# Nanobody recognition of a bacterial DUF4440 protein

A lone tryptophan, set in a loop, distinguishes the site examined here on a bacterial DUF4440 domain-containing protein. Other loops supply charged side chains, and nearby strands carry aromatic and aliphatic ones.

Target sequence: MQDLIELENQGWQALTLVGEASKKFYSAVLHDDATIVFSGGIRISGKDKILESLATQPWKSFQIEDPQVISLSENARVFVYKVTAQREGSEPYVAFISSTYVLNNGTWKLILHQQTPL

Starting nanobody (VHH) sequence: QVQLQESGGGLVQAGGSLRLSCAASGRTFSRFSMGWFRQAPGKEREFVATIGRSGSYTYYTDSVKGRFTISRDNAKNTVYLQMNSLKPDDTAVYYCAASRGDPYYMQNELFVGYWGQGTQVTVSS

Here is the predicted structure of the unmutated complex.
Amino acid sequence: MQDLIELENQGWQALTLVGEASKKFYSAVLHDDATIVFSGGIRISGKDKILESLATQPWKSFQIEDPQVISLSENARVFVYKVTAQREGSEPYVAFISSTYVLNNGTWKLILHQQTPL
Amino acid sequence: QVQLQESGGGLVQAGGSLRLSCAASGRTFSRFSMGWFRQAPGKEREFVATIGRSGSYTYYTDSVKGRFTISRDNAKNTVYLQMNSLKPDDTAVYYCAASRGDPYYMQNELFVGYWGQGTQVTVSS
């Protein structure tokens, strides 16, 4: 699933850039009904709310490890991986991540994104 | 499962200093990222500062950089905001915030899990 691995990687690359790069990328990639799920009881539903949630401070760098793709159908796939992301300061962010993509009118759209920090 | 109580607010002259404290009750304070937000009259609540679980990561909104310092003492279950060189524009209710998530995400209040009740800071000219 080279296309989905590259798509997820492009998302993280957009999160390393200043300005509107992440909003531009996720505006194109998010399904209208997308949901993000985060530890601490956080659930943000809907494309517009998710775009509003994007932080303005960029990540310095990231590394995706142990990628696994689970094919649910020809039109639905889950990408599971571990990320280590660096920021200014000494404390890295480490999480297991799942991202669910559906094929919508010929284009893969992110519909569910979950992060489990370590 | 954490309760937050701010203290240290008050009236101060422009150019003065205040130190806000936020006492946390409940277990596992050291597993929370902490932060401060503020809400001026008639405005939306805005991010001020955040600090990671160990205290090594801090981040500030631009308008307070160099004037405000966030710190924490995990042994005392307390987070602090030292506010120096105060300006009338700093007048607001200041809220302590906590999240089990990364402090990177706490810059947006949608990722805050727990809020204090707020403490008023008024800076007179």
């Amino acid at each position: 699933m080279q296309d989905l691995i590259e798509l997820e990687n492009q998302g993280w690359q957009a999160l390393t850039l200043v300005g509107e790069a992440s909003k531009k990328f996720y505006s194109a990639v998010l399904h209208d009904d997308a949901t993000i799920v985060f530890s601490g009881g956080i659930r943000i539903s809907g494309k517009d709310k998710i775009l509003e949630s994007l932080a303005t401070q960029p990540w310095k760098s990231f590394q995706i490890e142990d990628p696994q793709v689970i094919s649910l159908s020809e039109n639905a796939r889950v990408f599971v991986y571990k990320v280590t992301a660096q920021r200014e300061g000494s404390e890295p962010y480490v999480a297991f991540i799942s991202s669910t993509y559906v094929l919508n009118n010929g284009t893969w759209k992110l519909i569910l994104h979950q992060q489990t920090p370590l | 499962q954490v309760q937050l109580q701010e203290s240290g607010g008050g009236l101060v002259q422009a150019g003065g200093s205040l130190r806000l404290s936020c006492a946390a009750s409940g277990r596992t304070f050291s597993r929370f990222s902490m932060g401060w937000f503020r809400q001026a009259p008639g405005k939306e609540r805005e991010f001020v500062a955040t600090i990671g679980r160990s205290g090594s990561y801090t981040y500030y909104t631009d308008s307070v950089k160099g004037r405000f310092t966030i710190s924490r003492d995990n042994a005392k279950n307390t987070v602090y905001l030292q506010m120096n060189s105060l300006k009338p524009d700093d007048t607001a209710v200041y809220y302590c915030a906590a999240s089990r998530g990364d402090p990177y995400y706490m810059q947006n209040e949608l990722f805050v899990g727990y809020w204090g009740q707020g403490t008023q800071v008024t800076v007179s000219s």

All structures and binding effects described here were computed, and none was measured. Residues are numbered sequentially along each chain, without an antibody numbering scheme. Every mutation was made in the binder, and each variant was built on and compared with the running best.

## CDR3 and the aromatic surface

The first variant was S54T/D102S/Y105N. Binder Ser54 had grazed target Glu91, while Asp102 formed a salt bridge with target Arg87 and lay against Tyr93. Binder Tyr105 had covered the target's Phe38, Trp59 and Tyr93 and hydrogen-bonded to Gln115. The result was a predicted loss, with no reliable binding mode. Removing a charge pair and an aromatic ring together may have been responsible.

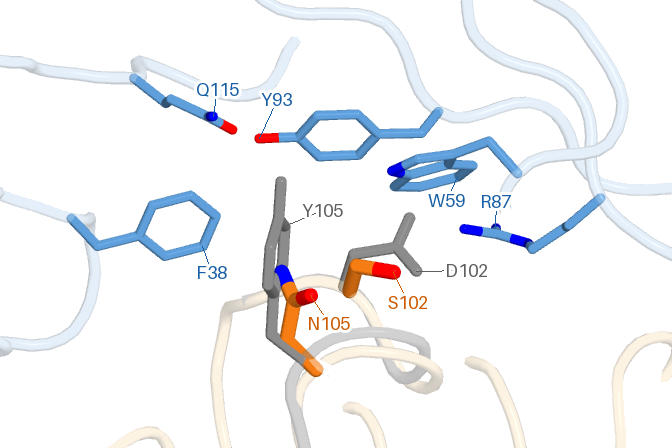
D102S and Y105N overlaid on the earlier pose near target Phe38, Trp59, Arg87 and Tyr93, with old side chains gray, new ones orange and target residues blue. Each close-up shows one of several predicted models, with close polar atoms joined by dashes; only those that persist from model to model count as bonds in the text.

G101L added a side chain where the binder's glycine had only brushed target Ser39. This was predicted to stabilize the complex, and the variant became the running best. Leucine reached the target's Phe38, Ile42 and Pro117, probably burying hydrophobic surface that glycine could not cover. Binder Asp102 also gained contact with target Trp59, although Arg100 lost target Gly40 and Tyr104 lost target Gln57.

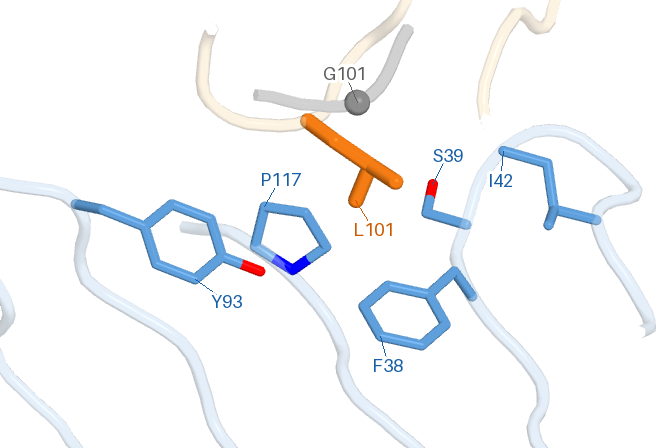
G101L beside target Phe38, Ile42 and Pro117.

## The loops around target Trp59 and Arg87

In Y59M/Y104E/N108H, the replaced Tyr59 had rested on target Gln57, and Tyr104 on target Ala55, Pro58, Trp59 and Arg87. Binder Asn108 had only skimmed target Glu52 and Ser53. A large predicted loss followed, and the complex could not be modelled with confidence. Exchanging the well-packed ring at 104 for a carboxylate was a plausible, though unisolated, cause.

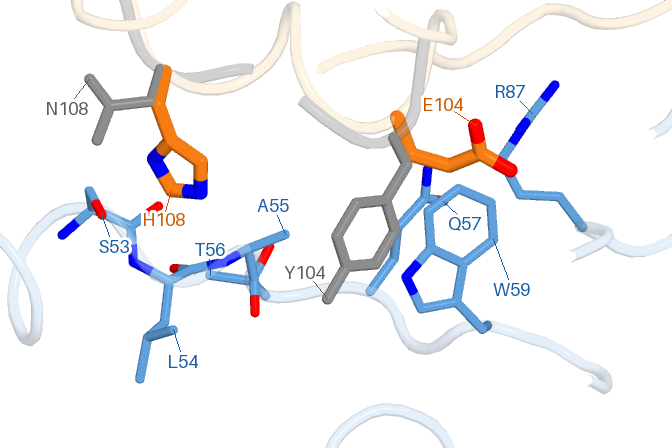
Y104E and N108H on the earlier pose, near target Ser53, Ala55, Trp59 and Arg87.

R53K/R100L/D102P altered three charged binder residues. Arg53 had made a backbone hydrogen bond to target Glu91, Arg100 had lightly touched target Ser39 and Pro117, and Asp102 had paired with target Arg87 beside Trp59 and Tyr93. The combination was predicted to destabilize the complex greatly, leaving its geometry uncertain. Proline could not keep the salt bridge and may also have strained CDR3.

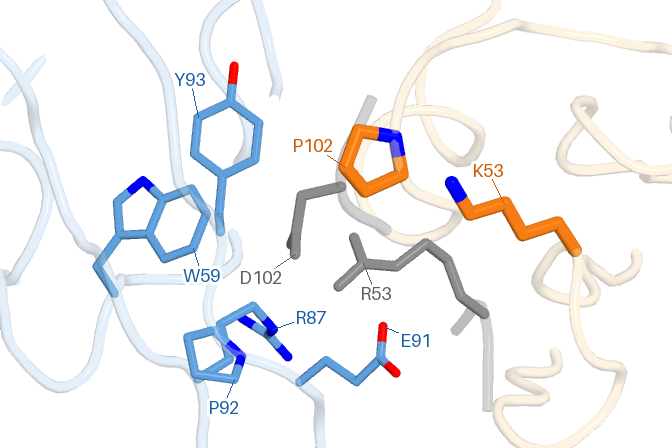
D102P and R53K with target Trp59, Arg87, Glu91 and Tyr93.

R53S/R100I/D102A revisited the same three residues and their contacts. It too gave a large predicted loss and no dependable pose. Since alanine imposes little backbone strain, the missing carboxylate offered a simpler explanation, although both arginines had again been replaced.

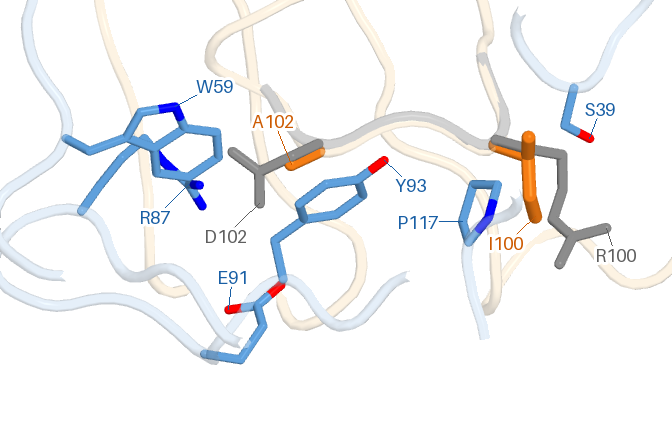
D102A and R100I on the earlier pose, near target Ser39, Trp59, Arg87 and Pro117.

## The hydrophobic strands and the flanking CDR2

Y57W/N108L/F111N replaced binder Tyr57, which lay against target Arg87 and Ser90, along with the loosely engaged Asn108 and with Phe111. That phenylalanine had contacted the target's Ile36, Phe38, Ile42, Ile44 and Ser53. The predicted loss was large, and no convincing pose emerged. A small polar amide was probably a poor match for so nonpolar a patch, though the bulkier tryptophan may have contributed.

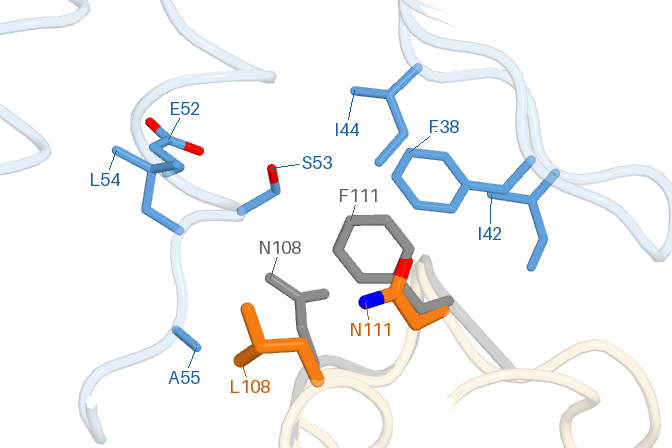
F111N and N108L on the earlier pose, by target Phe38, Ile42, Ile44 and Ser53.

S56D/Y59N/Y105D removed binder Ser56's hydrogen bond to target Glu91, Tyr59's contact with target Gln57, and Tyr105's packing on the target's aromatic cluster. A predicted gain made this the running best. Asp56 and Asn59 had no persistent partners, but Asp105 formed a salt bridge with target Arg87. Binder Arg53 gained contacts with target Glu91 and Pro92, while Leu101 lost target Ile42 and Pro117. The new charge pair may have outweighed the lost packing, although the three mutations were not separated.

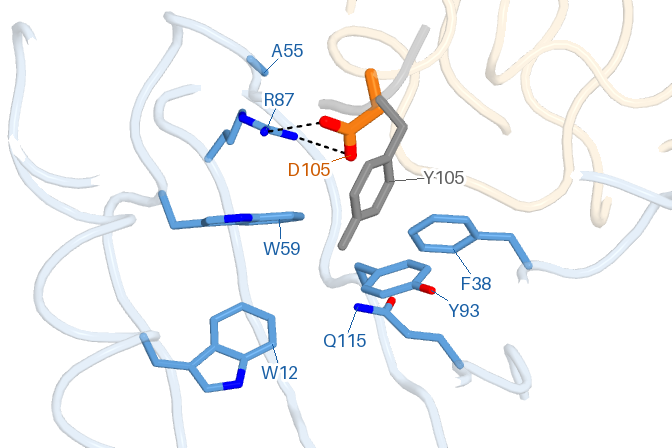
Y105D among target Phe38, Trp59, Arg87 and Tyr93.

## The target's C-terminus and Arg87

R100K/D105Y/N108R came next. Binder Arg100 had packed against target Ser39 and Pro117 and hydrogen-bonded to the Leu118 backbone, Asp105 had paired with target Arg87, and Asn108 had grazed target Ser53. The variant was predicted to destabilize the complex severely and could not be placed reliably. Any of the three mutations could have been responsible, but restoring tyrosine necessarily removed a salt bridge.

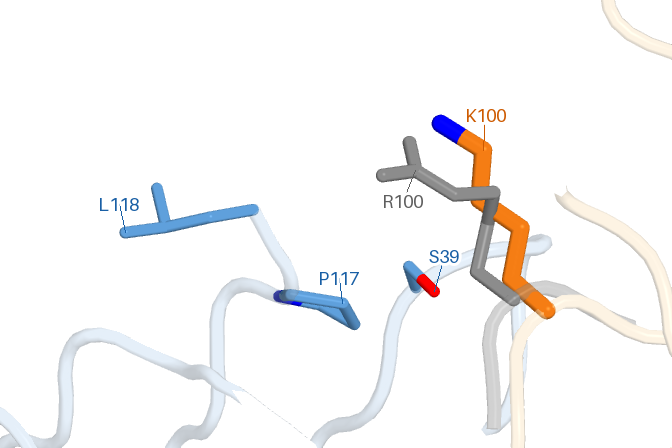
R100K near target Ser39, Pro117 and Leu118.

R100K alone then altered those same contacts of binder Arg100. Predicted binding was essentially unchanged, and the running best was retained. Lysine kept only the contact with target Pro117, suggesting that the others mattered little and that the preceding loss involved position 105 or 108.

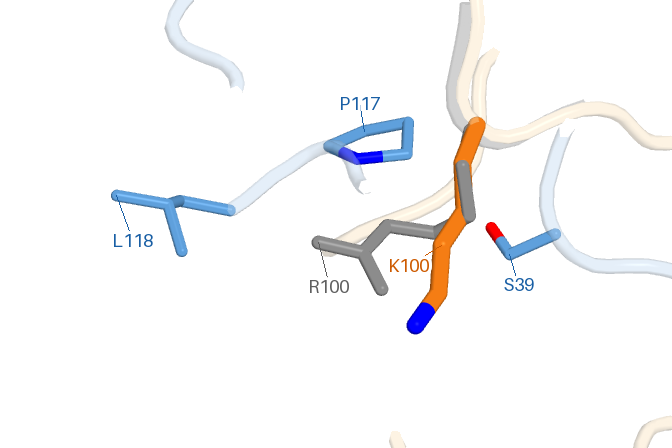
R100K with target Ser39, Pro117 and Leu118.

Y57S/R100K combined that lysine with removal of a binder ring that had rested on target Gly89 and Ser90. This brought a predicted loss. Binder Ser57 still touched target Ser90 and added a hydrogen bond to it, but Asp102 lost its own bond there. Binder Leu110 and Phe111 gained contacts with target Ile44 and Ile36, respectively. Because R100K alone was neutral, Y57S was the likely cause, perhaps because serine covered less of the loop.

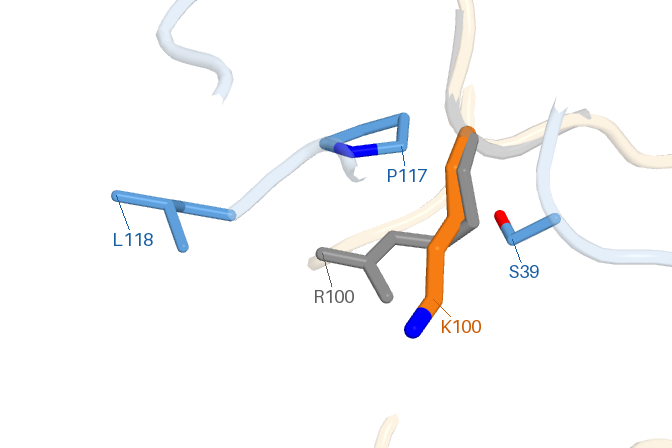
R100K beside target Ser39, Pro117 and Leu118.

G52S/D105Y enlarged a binder glycine that just reached target Glu91 and replaced the aspartate paired with target Arg87. A large predicted loss resulted, without a credible pose. Both reversions to Tyr105 had now fared badly, suggesting that this background depended on the aspartate, although neither was tested alone.

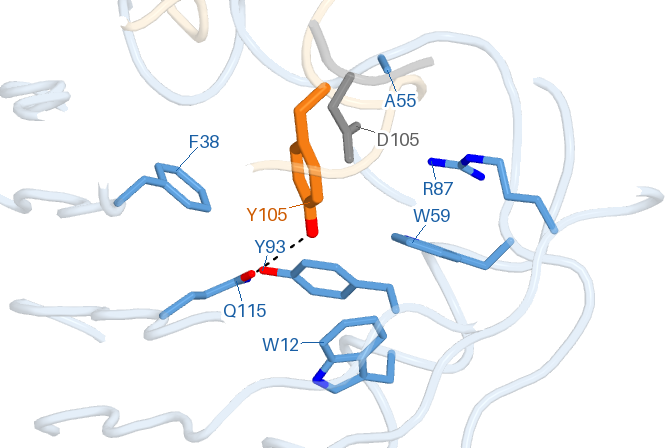
D105Y among target Phe38, Trp59, Arg87 and Tyr93.

## The helix rim and the neighbouring strands

N108R/E109P changed binder Asn108, still only marginally in contact with target Ser53, and Glu109, which had no steady partner. The pair was predicted to stabilize the complex and was carried forward. Arg108 lay against target Ser53 and hydrogen-bonded to its backbone, while binder Leu110 gained contact with target Ile44. The longer side chain probably reached the end of the helix more easily. Pro109 made no lasting contact but may have stiffened CDR3.

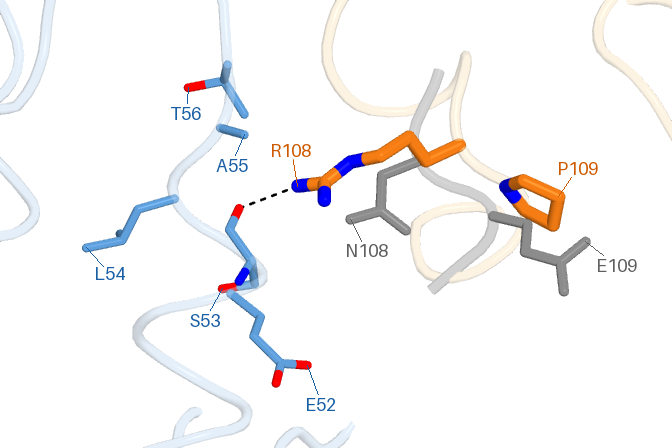
N108R and E109P near target Glu52, Ser53 and Leu54.

R100Y/R108K/F111L replaced three engaged binder residues. Arg100 had contacted target Ser39, Pro117 and Leu118, Arg108 had bonded to target Ser53, and Phe111 had covered target Phe38, Ile44 and Ser53. The outcome was a predicted gain and a new running best. Tyr100 settled against target Ser39 and Gly40, Lys108 hydrogen-bonded to the backbones of target Glu52 and Leu54, and Leu111 kept the phenylalanine's partners. Binder Tyr57 and Tyr104 also extended their contacts with the target loop spanning Gly89 to Glu91. Lysine may have capped the helix well, but no mutation could be credited individually.

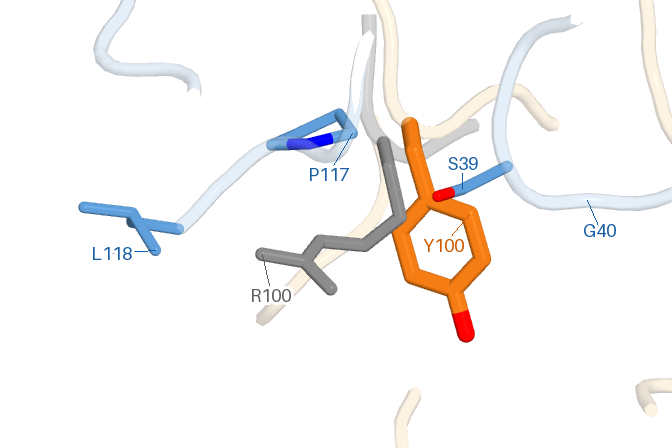
R100Y near target Ser39, Gly40, Pro117 and Leu118.

L101V/V112K shortened the binder leucine lying on target Phe38 and Tyr93 and placed a charge where valine had brushed target Ile42. It was predicted to destabilize the complex strongly, and no pose was well defined. Valine may have fallen short of the rings, or lysine may have been ill suited to its nonpolar neighbour.

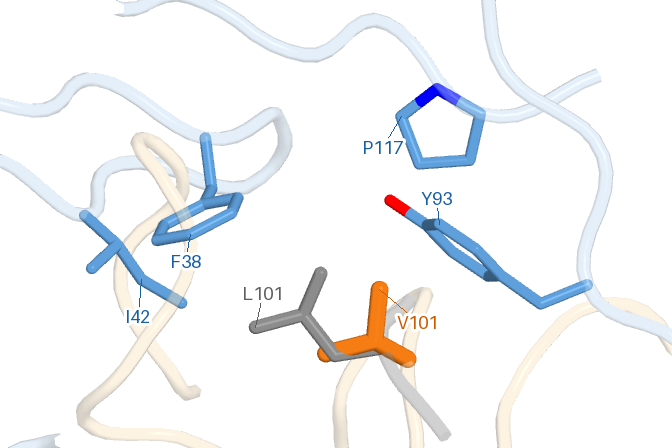
L101V on the earlier pose, near target Phe38, Ile42 and Tyr93.

In R31G/Y100W/L101N, the original Arg31 had scarcely reached target Pro117, Tyr100 had lain on target Ser39 and Gly40, and Leu101 on target Phe38 and Tyr93. The predicted loss was large, again without a trustworthy pose. A polar residue at 101 probably gave up hydrophobic burial, though the other mutations could not be excluded.

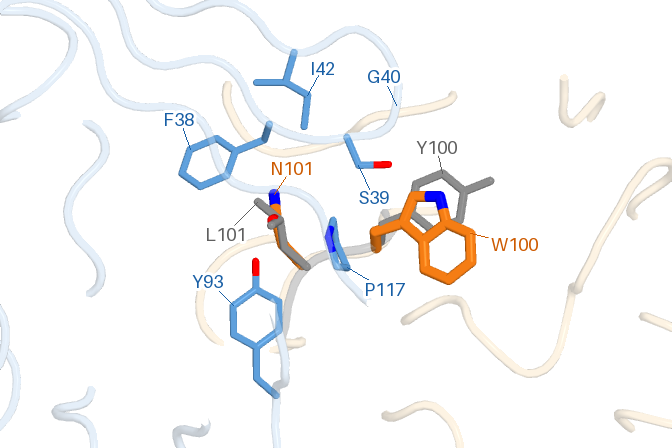
Y100W and L101N with target Phe38, Ser39, Gly40 and Tyr93.

## What the site favors

The best design overall carried S56D/Y59N/R100Y/G101L/Y105D/N108K/E109P/F111L. Its interface was modelled confidently, and its predicted binding was far better than that of the starting nanobody.

Final sequence: QVQLQESGGGLVQAGGSLRLSCAASGRTFSRFSMGWFRQAPGKEREFVATIGRSGDYTNYTDSVKGRFTISRDNAKNTVYLQMNSLKPDDTAVYYCAASYLDPYDMQKPLLVGYWGQGTQVTVSS

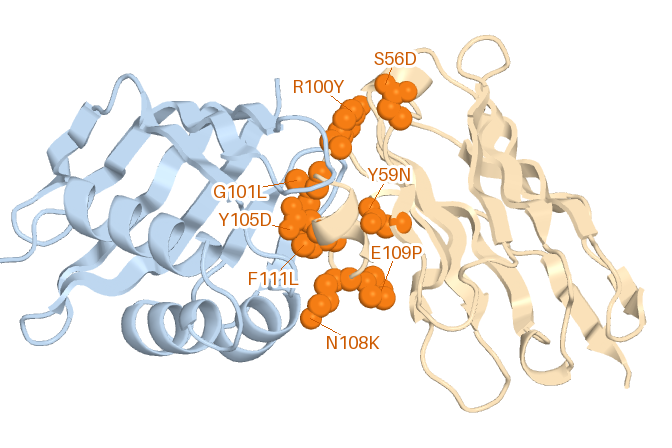
The final complex, with the target pale blue, the binder pale orange and side chains differing from the start as orange spheres.

The predictions favored hydrophobic coverage of the target's strands, supplied by binder Leu101 on target Phe38 and Tyr93 and by leucine or phenylalanine at 111 on target Phe38 and Ile44. They also favored aspartates at binder positions 102 and 105, both paired with target Arg87, and tyrosines at 57 and 104 against the target's loops. A long basic residue at binder position 108 suited the backbone at the helix end, and binder Arg53 engaged target Glu91. Position 100 accommodated arginine, lysine or tyrosine.

The changes to avoid were loss of either aspartate, polar residues at 101 or 111, a shorter side chain at 101, and removal of the rings at 57 or 104. These cautions came from combined mutations, and only the predicted benefit of leucine at 101 was shown by a single substitution.